# Antibody Fv mutants against a ribosome-associated protein

The target was a ribosome-associated protein from the Terrabacteria group.

Target sequence: MKDVRIETEYIKLGQFLKWVGIADTGAESKELITESKVKVNGQVELRRGKKLRKGDIIELGGNKYRIVD

Starting Fv, numbered sequentially along each chain: VH: EVQLVESGAEVKKPGSSVKVSCKASGGTSGFPSMSWVRQAPGQGLEWMGRINVVFDIVRYAQKFQGRVTITADESTSTAYMELSSLRSEDTAVYYCARRVFLSLEVPKVYWGQGTTVTVSS VL: QSALTQPASVSGSLGQSVTISCTGTSSNIGGGQYVSWYQQHPGKAPNLMIYDTNRASGVSNRFSGSKSGNTASLTISGLQAEDEADYYCSSYTSSGLVVFGGGTKLTVL

Predicted complex (target, then binder):
């Protein structure tokens, strides 16, 4: 579990993938999300605009990330 | 601080292959991706490709499709770029590069020092 | 040829402003793609100046980026001698590939 600090109320899922360096572009973020490669709180998430807040857990490949403030 | 250290300069004959390594160290975000860019003497930048290490997804520029192979070893935080069937126009400096965000609005790109590959007969 | 068109050279006097253009299509700029700007001094690796419309870490507010239609622009105000360099735009295409412009040599007079 890796803690990811945000300075705002939320971060959108597409922005999150870019911020942690997994996606280099919005197009890569969209591809990963629409191909069901991303889970939020244990559920596959298909929306780039999904708002992630403190306590949310994101799964990418074999890695888990937790949003912290 | 992220640091990218590339393998040393190489002199190659036409028709051979070269494999450049790029070892990442520092930072706290692991080793999620790496891009490769080259620049021939007196010429512009050329994007060669990128690997997403987390999902093992690789994209190549059309110009290099079929001659370039980009791989990574997550356990050693090292990316590789191999270019085959070398010719004189492949003489260039080869860079690895990685973009990070220091905050939501403050990006930074880290570059390797560059690997000079010279192809001569 | 490059998919992104930049002028081969631009010039400006100390203290003035210059703008470097980068023109593409809807598939690489006009569709809302992220455009980046890199500065490169001779013998050195490129340095990110602008990612879309945000300045990179450590970059002076004299540098700004903008987009309109199929054209991205880098504006440098208050020109200084150290701004003399090559400048490249890049974008992520709709297919997830990256392209660079051909580069622009900025001369400071």
């Amino acid at each position: 579990m890796k803690d990811v600090r945000i300075e705002t109320e939320y971060i959108k899922l597409g922005q999150f993938l870019k911020w942690v360096g997994i996606a280099d572009t919005g197009a890569e973020s969209k591809e990963l999300i629409t191909e069901s490669k991303v889970k939020v709180n244990g559920q596959v998430e298909l929306r780039r605009g999904k708002k992630l807040r403190k306590g949310d857990i994101i799964e990418l490949g074999g890695n888990k990330y937790r949003i912290v403030d | 601080e992220v640091q990218l250290v590339e393998s040393g300069a190489e002199v190659k004959k036409p028709g051979s292959s070269v494999k450049v390594s790029c070892k990442a160290s520092g930072g706290t975000s692991g080793f999620p991706s790496m891009s490769w860019v080259r620049q021939a003497p007196g010429q512009g930048l050329e994007w060669m490709g990128r690997i997403n290490v987390v999902f093992d997804i690789v994209r190549y520029a059309q110009k290099f499709q079929g001659r370039v192979t980009i791989t990574a070893d997550e356990s050693t935080s090292t990316a590789y770029m191999e270019l085959s069937s070398l010719r004189s126009e492949d003489t260039a400096v080869y860079y690895c590069a990685r973009r990070v965000f220091l905050s939501l609005e403050v990006p930074k790109v880290y570059w390797g020092q560059g690997t000079t590959v010279t192809v001569s007969s | 040829q490059s998919a992104l068109t930049q002028p081969a050279s631009v010039s400006g006097s100390l203290g003035q402003s210059v703008t470097i253009s980068c023109t593409g299509t809807s598939s690489n700029i006009g569709g809302g793609q992220y455009v980046s700007w890199y500065q490169q001094h001779p013998g050195k690796a490129p340095n990110l100046m602008i990612y879309d419309t945000n300045r990179a870490s450590g970059v002076s507010n004299r540098f700004s980026g903008s987009k309109s239609g199929n054209t991205a622009s880098l504006t440098i105000s208050g020109l200084q001698a150290e701004d003399e360099a090559d400048y490249y735009c890049s974008s992520y295409t709709s297919s997830g590939l990256v392209v660079f412009g051909g580069g622009t040599k900025l001369t400071v007079l």

All structures and binding effects described here were computed, not measured.

## Heavy CDR1

Given the mutation of heavy serine 29 to tyrosine, the Fv was expected to far surpass the starting design in binding. The start had no reliable modelled placement on the target, whereas in the mutant Tyr29 lay against target Val4 and Val20. An aromatic ring can cover such nonpolar side chains far better than serine, which probably helped anchor the loop. This mutant became the parent sequence.

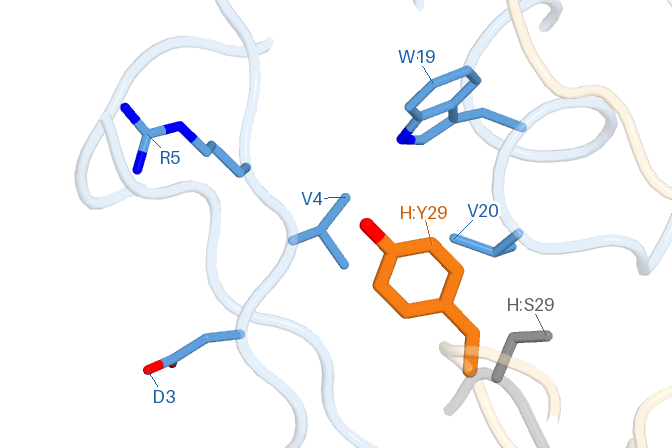
Heavy serine 29 (gray) to tyrosine (orange), with target Asp3, Val4, Arg5, Trp19 and Val20 in blue. In every panel, a dashed line is a polar contact in that particular model; the text counts only contacts that most of the models share.

Predicted binding strength for the heavy threonine 28 to arginine mutant was higher than for the parent sequence. Thr28 had made no consistent contact, while Arg28 reached target Trp19, whose broad ring plausibly suited a long, positively charged side chain. Elsewhere, heavy Phe101 gained contact with target Asp24, and light Tyr51 lost its hydrogen bond to that residue's backbone. Arg28 was carried forward.

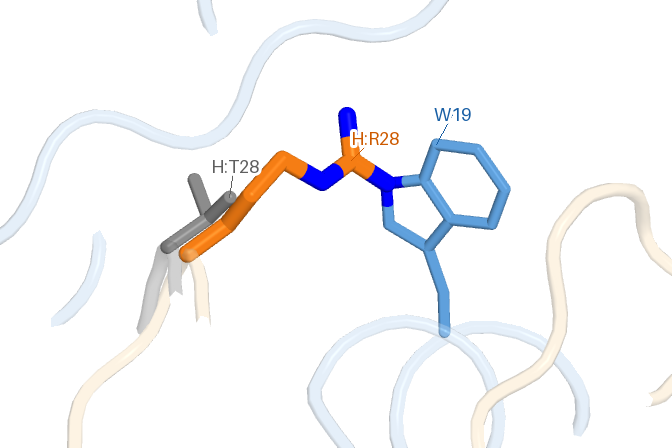
Heavy threonine 28 to arginine, beside target Trp19.

## Heavy CDR3

When heavy phenylalanine 101 was changed to tryptophan, binding was predicted to be poorer. Phe101 had rested against target Lys18 and Asp24, but tryptophan kept only Lys18. Hydrogen bonds from heavy Ser33 and Arg99 to the target backbone also disappeared, suggesting that the larger ring disturbed the surrounding fit. Phe101 stayed.

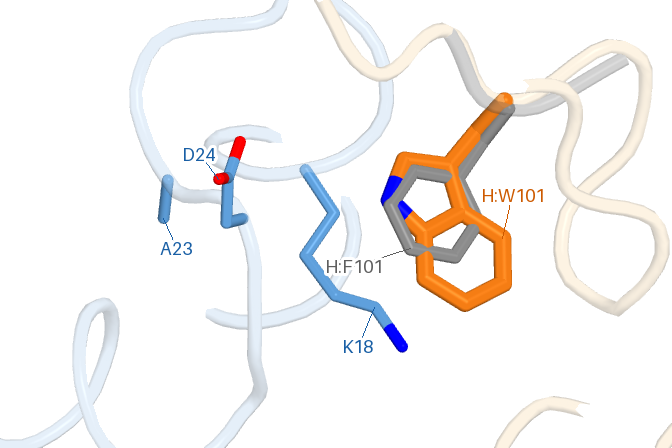
Heavy phenylalanine 101 to tryptophan, with target Lys18, Ala23 and Asp24.

Introduced together, heavy arginine 99 to lysine and heavy phenylalanine 101 to leucine were a neutral change for predicted binding. Lys99 still lay against target Asp24 but lacked arginine's hydrogen bond to its backbone. Leu101 kept target Lys18 and exchanged Asp24 for Trp19. New hydrogen bonds, from light Tyr34 to target Lys18 and light Tyr51 to the Asp24 backbone, may have compensated. Neither mutation was kept.

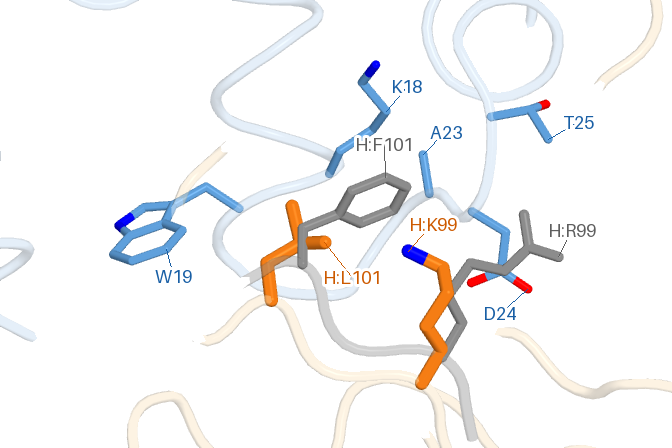
Heavy arginine 99 to lysine and phenylalanine 101 to leucine, near target Lys18, Trp19 and Asp24.

## Heavy CDR2 and CDR1

Modelled engagement of the target waned sharply with heavy arginine 50 to tyrosine and heavy asparagine 52 to glycine. Both original residues had hydrogen-bonded to the backbone of target Ile22, and Arg50 had formed salt bridges with target Asp24 and Glu28. The mutant could no longer be placed reliably. Removing the charge facing this acidic patch was a plausible cause, although the glycine could also have contributed. The pair was discarded.

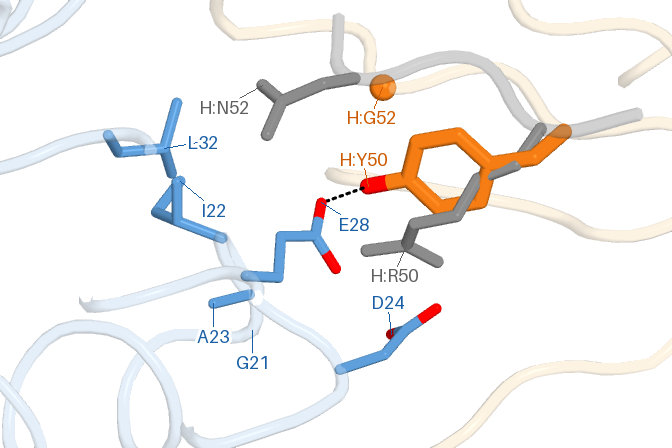
Heavy arginine 50 to tyrosine and asparagine 52 to glycine, around target Ile22, Asp24 and Glu28.

The computed affinity for heavy serine 35 to arginine showed a decline from the parent sequence. Ser35 had only grazed target Asp24, and arginine formed a salt bridge with it, but heavy Arg99 and Phe101 no longer sat closely against that aspartate. Another long side chain probably crowded an already occupied site, so serine was retained.

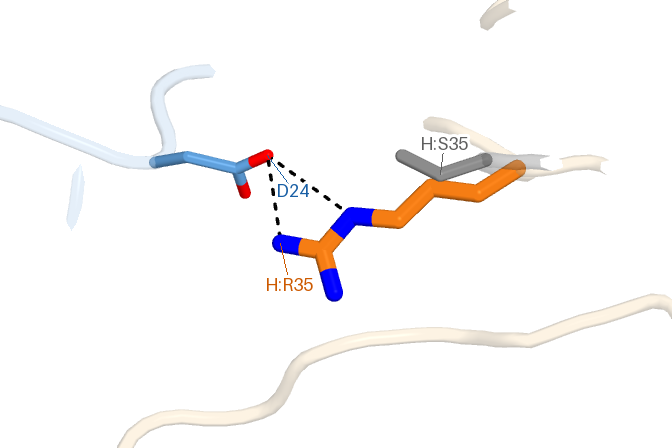
Heavy serine 35 to arginine, next to target Asp24.

Given the reversal of heavy tyrosine 29 to serine, the mutant was expected to fall short of the parent sequence in binding. Serine kept contact with target Val20 but not Val4, and heavy Ile57 lost target Lys37. A new hydrogen bond from heavy Arg28 to the backbone of target Trp19 apparently did not make up the difference. This supported the value of a ring spanning both valines, and Tyr29 remained.

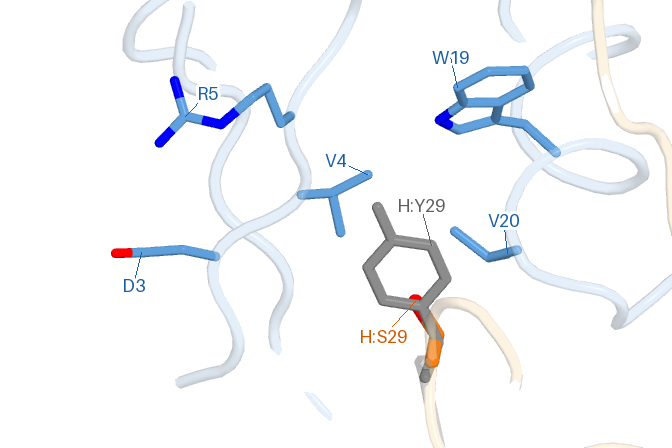
Heavy tyrosine 29 to serine, near target Val4, Trp19 and Val20.

## Light CDR3 and the heavy loops

Binding strength for the mutant combining heavy proline 32 to valine with light serine 94 to methionine was modelled as lower than for the parent sequence. Valine met target Gly21 and Ile22 as proline had, and light position 94 made no lasting contact in either form. However, heavy Ser33 and Arg99 lost their hydrogen bonds to the target backbone. Proline's rigidity may have held its loop in shape, but the contacts did not establish which mutation was responsible. Both were dropped.

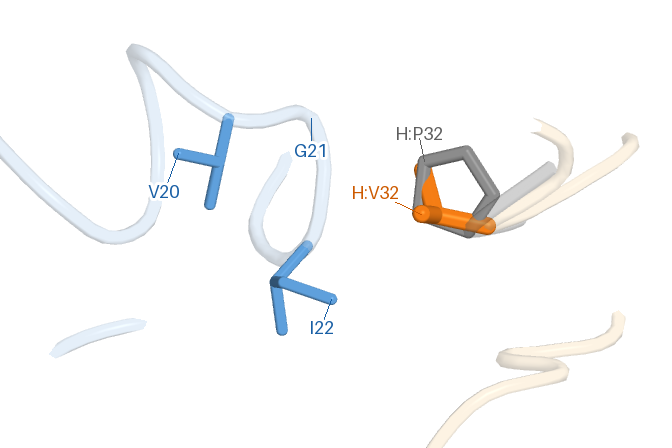
Heavy proline 32 to valine, with target Val20, Gly21 and Ile22.

With heavy arginine 59 changed to tryptophan, poorer binding was predicted. The salt bridge from Arg59 to target Glu31 gave way to a glancing contact with Glu28, and heavy Ser33 and Arg50 lost hydrogen bonds to the target backbone. Although light Tyr51 and Tyr92 gained hydrogen bonds at target Asp24, the acidic helix face seemed to prefer a positive charge to a neutral ring. Arg59 stayed.

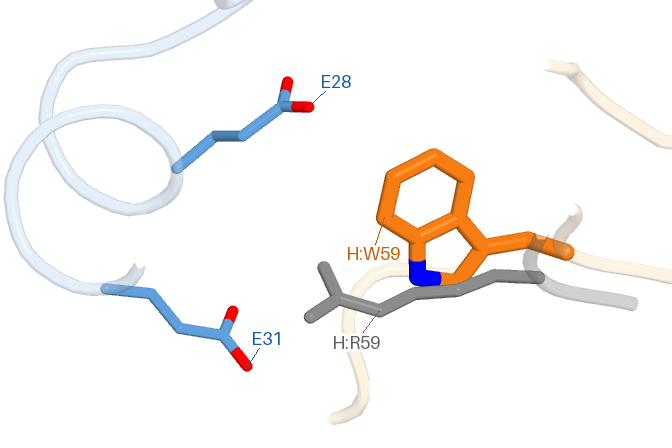
Heavy arginine 59 to tryptophan, with target Glu28 and Glu31.

Introduced as a pair, heavy leucine 102 to aspartate and light glycine 96 to leucine were an improvement for predicted binding. Heavy position 102 only brushed target Trp19 before and after. Light Gly96 had scarcely reached target Glu31, whereas leucine settled against Ala27, Glu28 and Glu31. Light Tyr92 shifted from target Ala27 to Asp24, forming a hydrogen bond. Covering the alanine and the nonpolar stems of the glutamates offered a plausible explanation, but neither mutation was tested alone. Both entered the parent sequence.

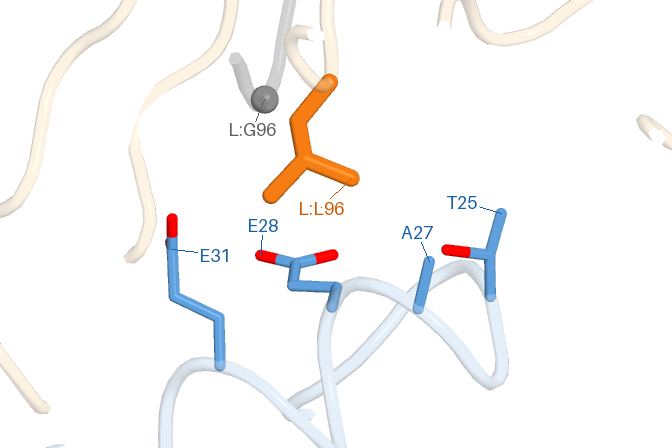
Light glycine 96 to leucine, with target Thr25, Ala27, Glu28 and Glu31.

## Heavy CDR2 and CDR3

Predicted engagement waned in the mutant carrying heavy arginine 50 to histidine and heavy aspartate 102 to tyrosine. Histidine, shorter and mostly uncharged, hardly reached target Asp24 and Glu28, losing the salt bridges and the hydrogen bond to the Ile22 backbone. Position 102 remained at the fringe of target Trp19, making position 50 the likelier cause. The parent sequence was unchanged.

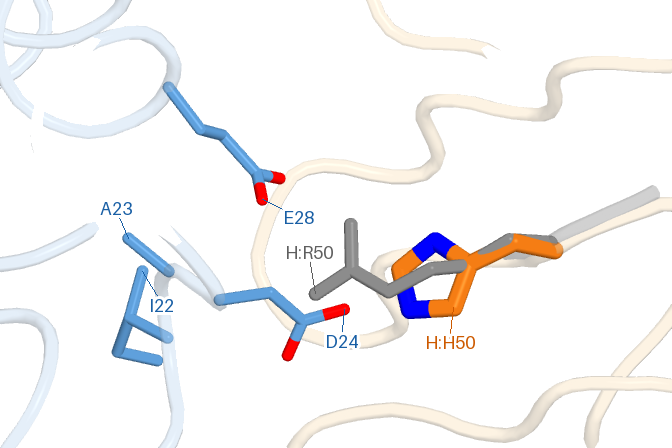
Heavy arginine 50 to histidine, with target Ile22, Ala23, Asp24 and Glu28.

For heavy isoleucine 57 to glutamate, computed affinity showed no real departure from the parent sequence. A nonpolar contact with target Lys37 became a salt bridge. Lysine offers both a hydrocarbon stem and a charged tip, and the two ways of meeting it seemed about equally useful. Ile57 was retained.

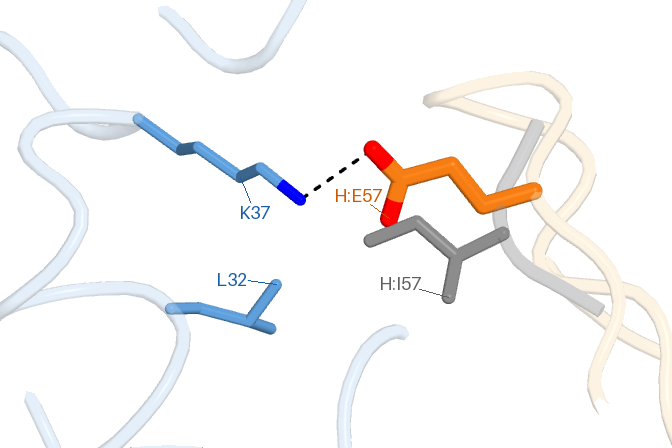
Heavy isoleucine 57 to glutamate, beside target Leu32 and Lys37.

Given heavy asparagine 52 to tyrosine, the mutant was expected to roughly equal the parent sequence in binding. Tyrosine gave up the hydrogen bond to the backbone of target Ile22, but lay against Ile22, Glu28 and Leu32 and hydrogen-bonded to Glu28. Heavy Arg59 and Arg99 gained salt bridges, while heavy Val54 and Phe55 lost contact with target Leu60 and Gly61, respectively. Gains and losses apparently cancelled, and Asn52 stayed.

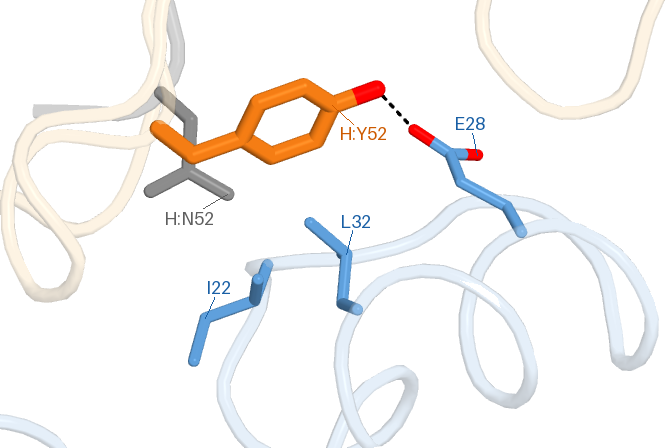
Heavy asparagine 52 to tyrosine, with target Ile22, Glu28 and Leu32.

Predicted binding strength with heavy arginine 50 to histidine and heavy serine 103 to leucine was lower than for the parent sequence. His50 again lost arginine's salt bridges and hydrogen bond. Leu103 rested on target Trp19, which serine had only skimmed, and its backbone hydrogen-bonded to target Gln15, but heavy Leu104 lost contact with those same residues. The loop seemed to trade contacts without offsetting the loss at position 50. Neither mutation was kept.

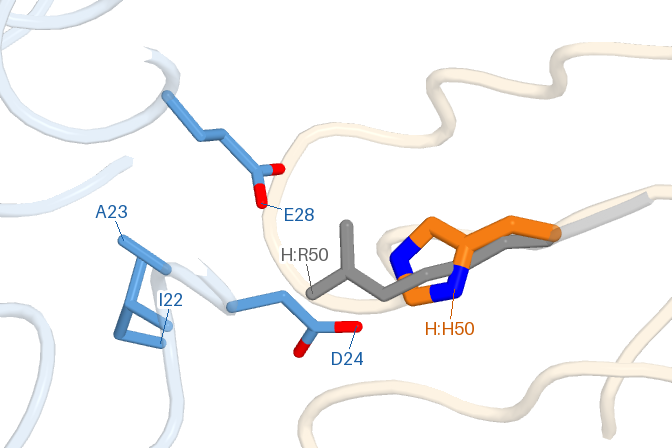
Heavy arginine 50 to histidine, near target Ile22, Asp24 and Glu28.

When heavy arginine 99 was changed to tyrosine, binding was predicted to be comparable. Tyrosine stayed against target Asp24 without bonding to its backbone, and light Tyr51 took up that hydrogen bond, as in the Lys99 mutant. A positive charge therefore seemed dispensable here. The parent sequence kept Arg99.

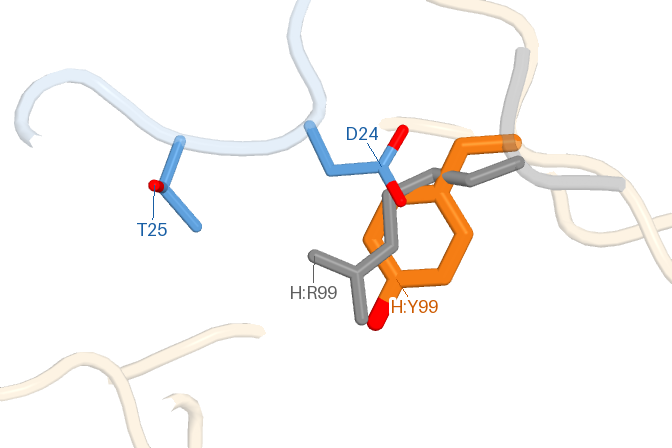
Heavy arginine 99 to tyrosine, with target Asp24 and Thr25.

## The whole interface

The best design carried heavy threonine 28 to arginine, serine 29 to tyrosine and leucine 102 to aspartate, plus light glycine 96 to leucine. Its interface was modelled with confidence, and it was predicted to bind far better than the start.

Final Fv: VH: EVQLVESGAEVKKPGSSVKVSCKASGGRYGFPSMSWVRQAPGQGLEWMGRINVVFDIVRYAQKFQGRVTITADESTSTAYMELSSLRSEDTAVYYCARRVFDSLEVPKVYWGQGTTVTVSS VL: QSALTQPASVSGSLGQSVTISCTGTSSNIGGGQYVSWYQQHPGKAPNLMIYDTNRASGVSNRFSGSKSGNTASLTISGLQAEDEADYYCSSYTSSLLVVFGGGTKLTVL

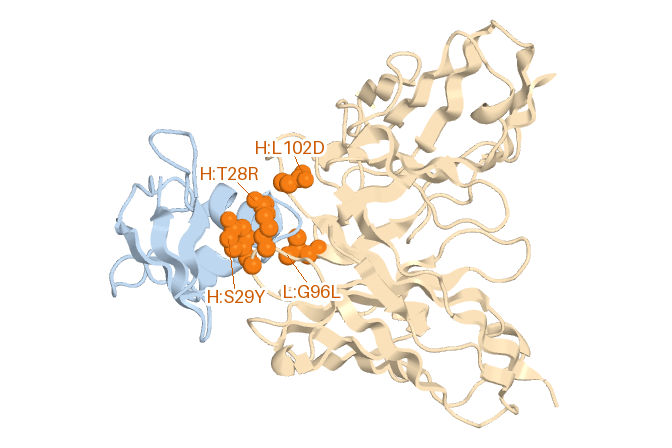
The final complex, with the target pale blue, the Fv pale orange and side chains that differ from the start as orange spheres.

The predictions favored arginines at heavy positions 50 and 59, facing the target's acidic Asp24, Glu28 and Glu31. They also favored an aromatic ring at heavy 29 across target Val4 and Val20, and arginine at heavy 28 near Trp19. Leucine at light 96, against the helix bearing target Ala27, was favored in combination with heavy Asp102.

Nonpolar heavy residues carried much of the remaining interface: Pro32, Val54 and Phe55 around target Ile22, Phe101 at Lys18 and Asp24, and Leu104 at Gln15 and Trp19. Heavy positions 52, 57 and 99 tolerated different chemistry where the replacement kept contact with the target.

The predictions argued against replacing the arginines at heavy 50 and 59 with neutral rings, shrinking heavy Tyr29, or adding bulk near target Asp24 at heavy 35 or 101. Less certainly, they also favored leaving heavy Pro32 in place.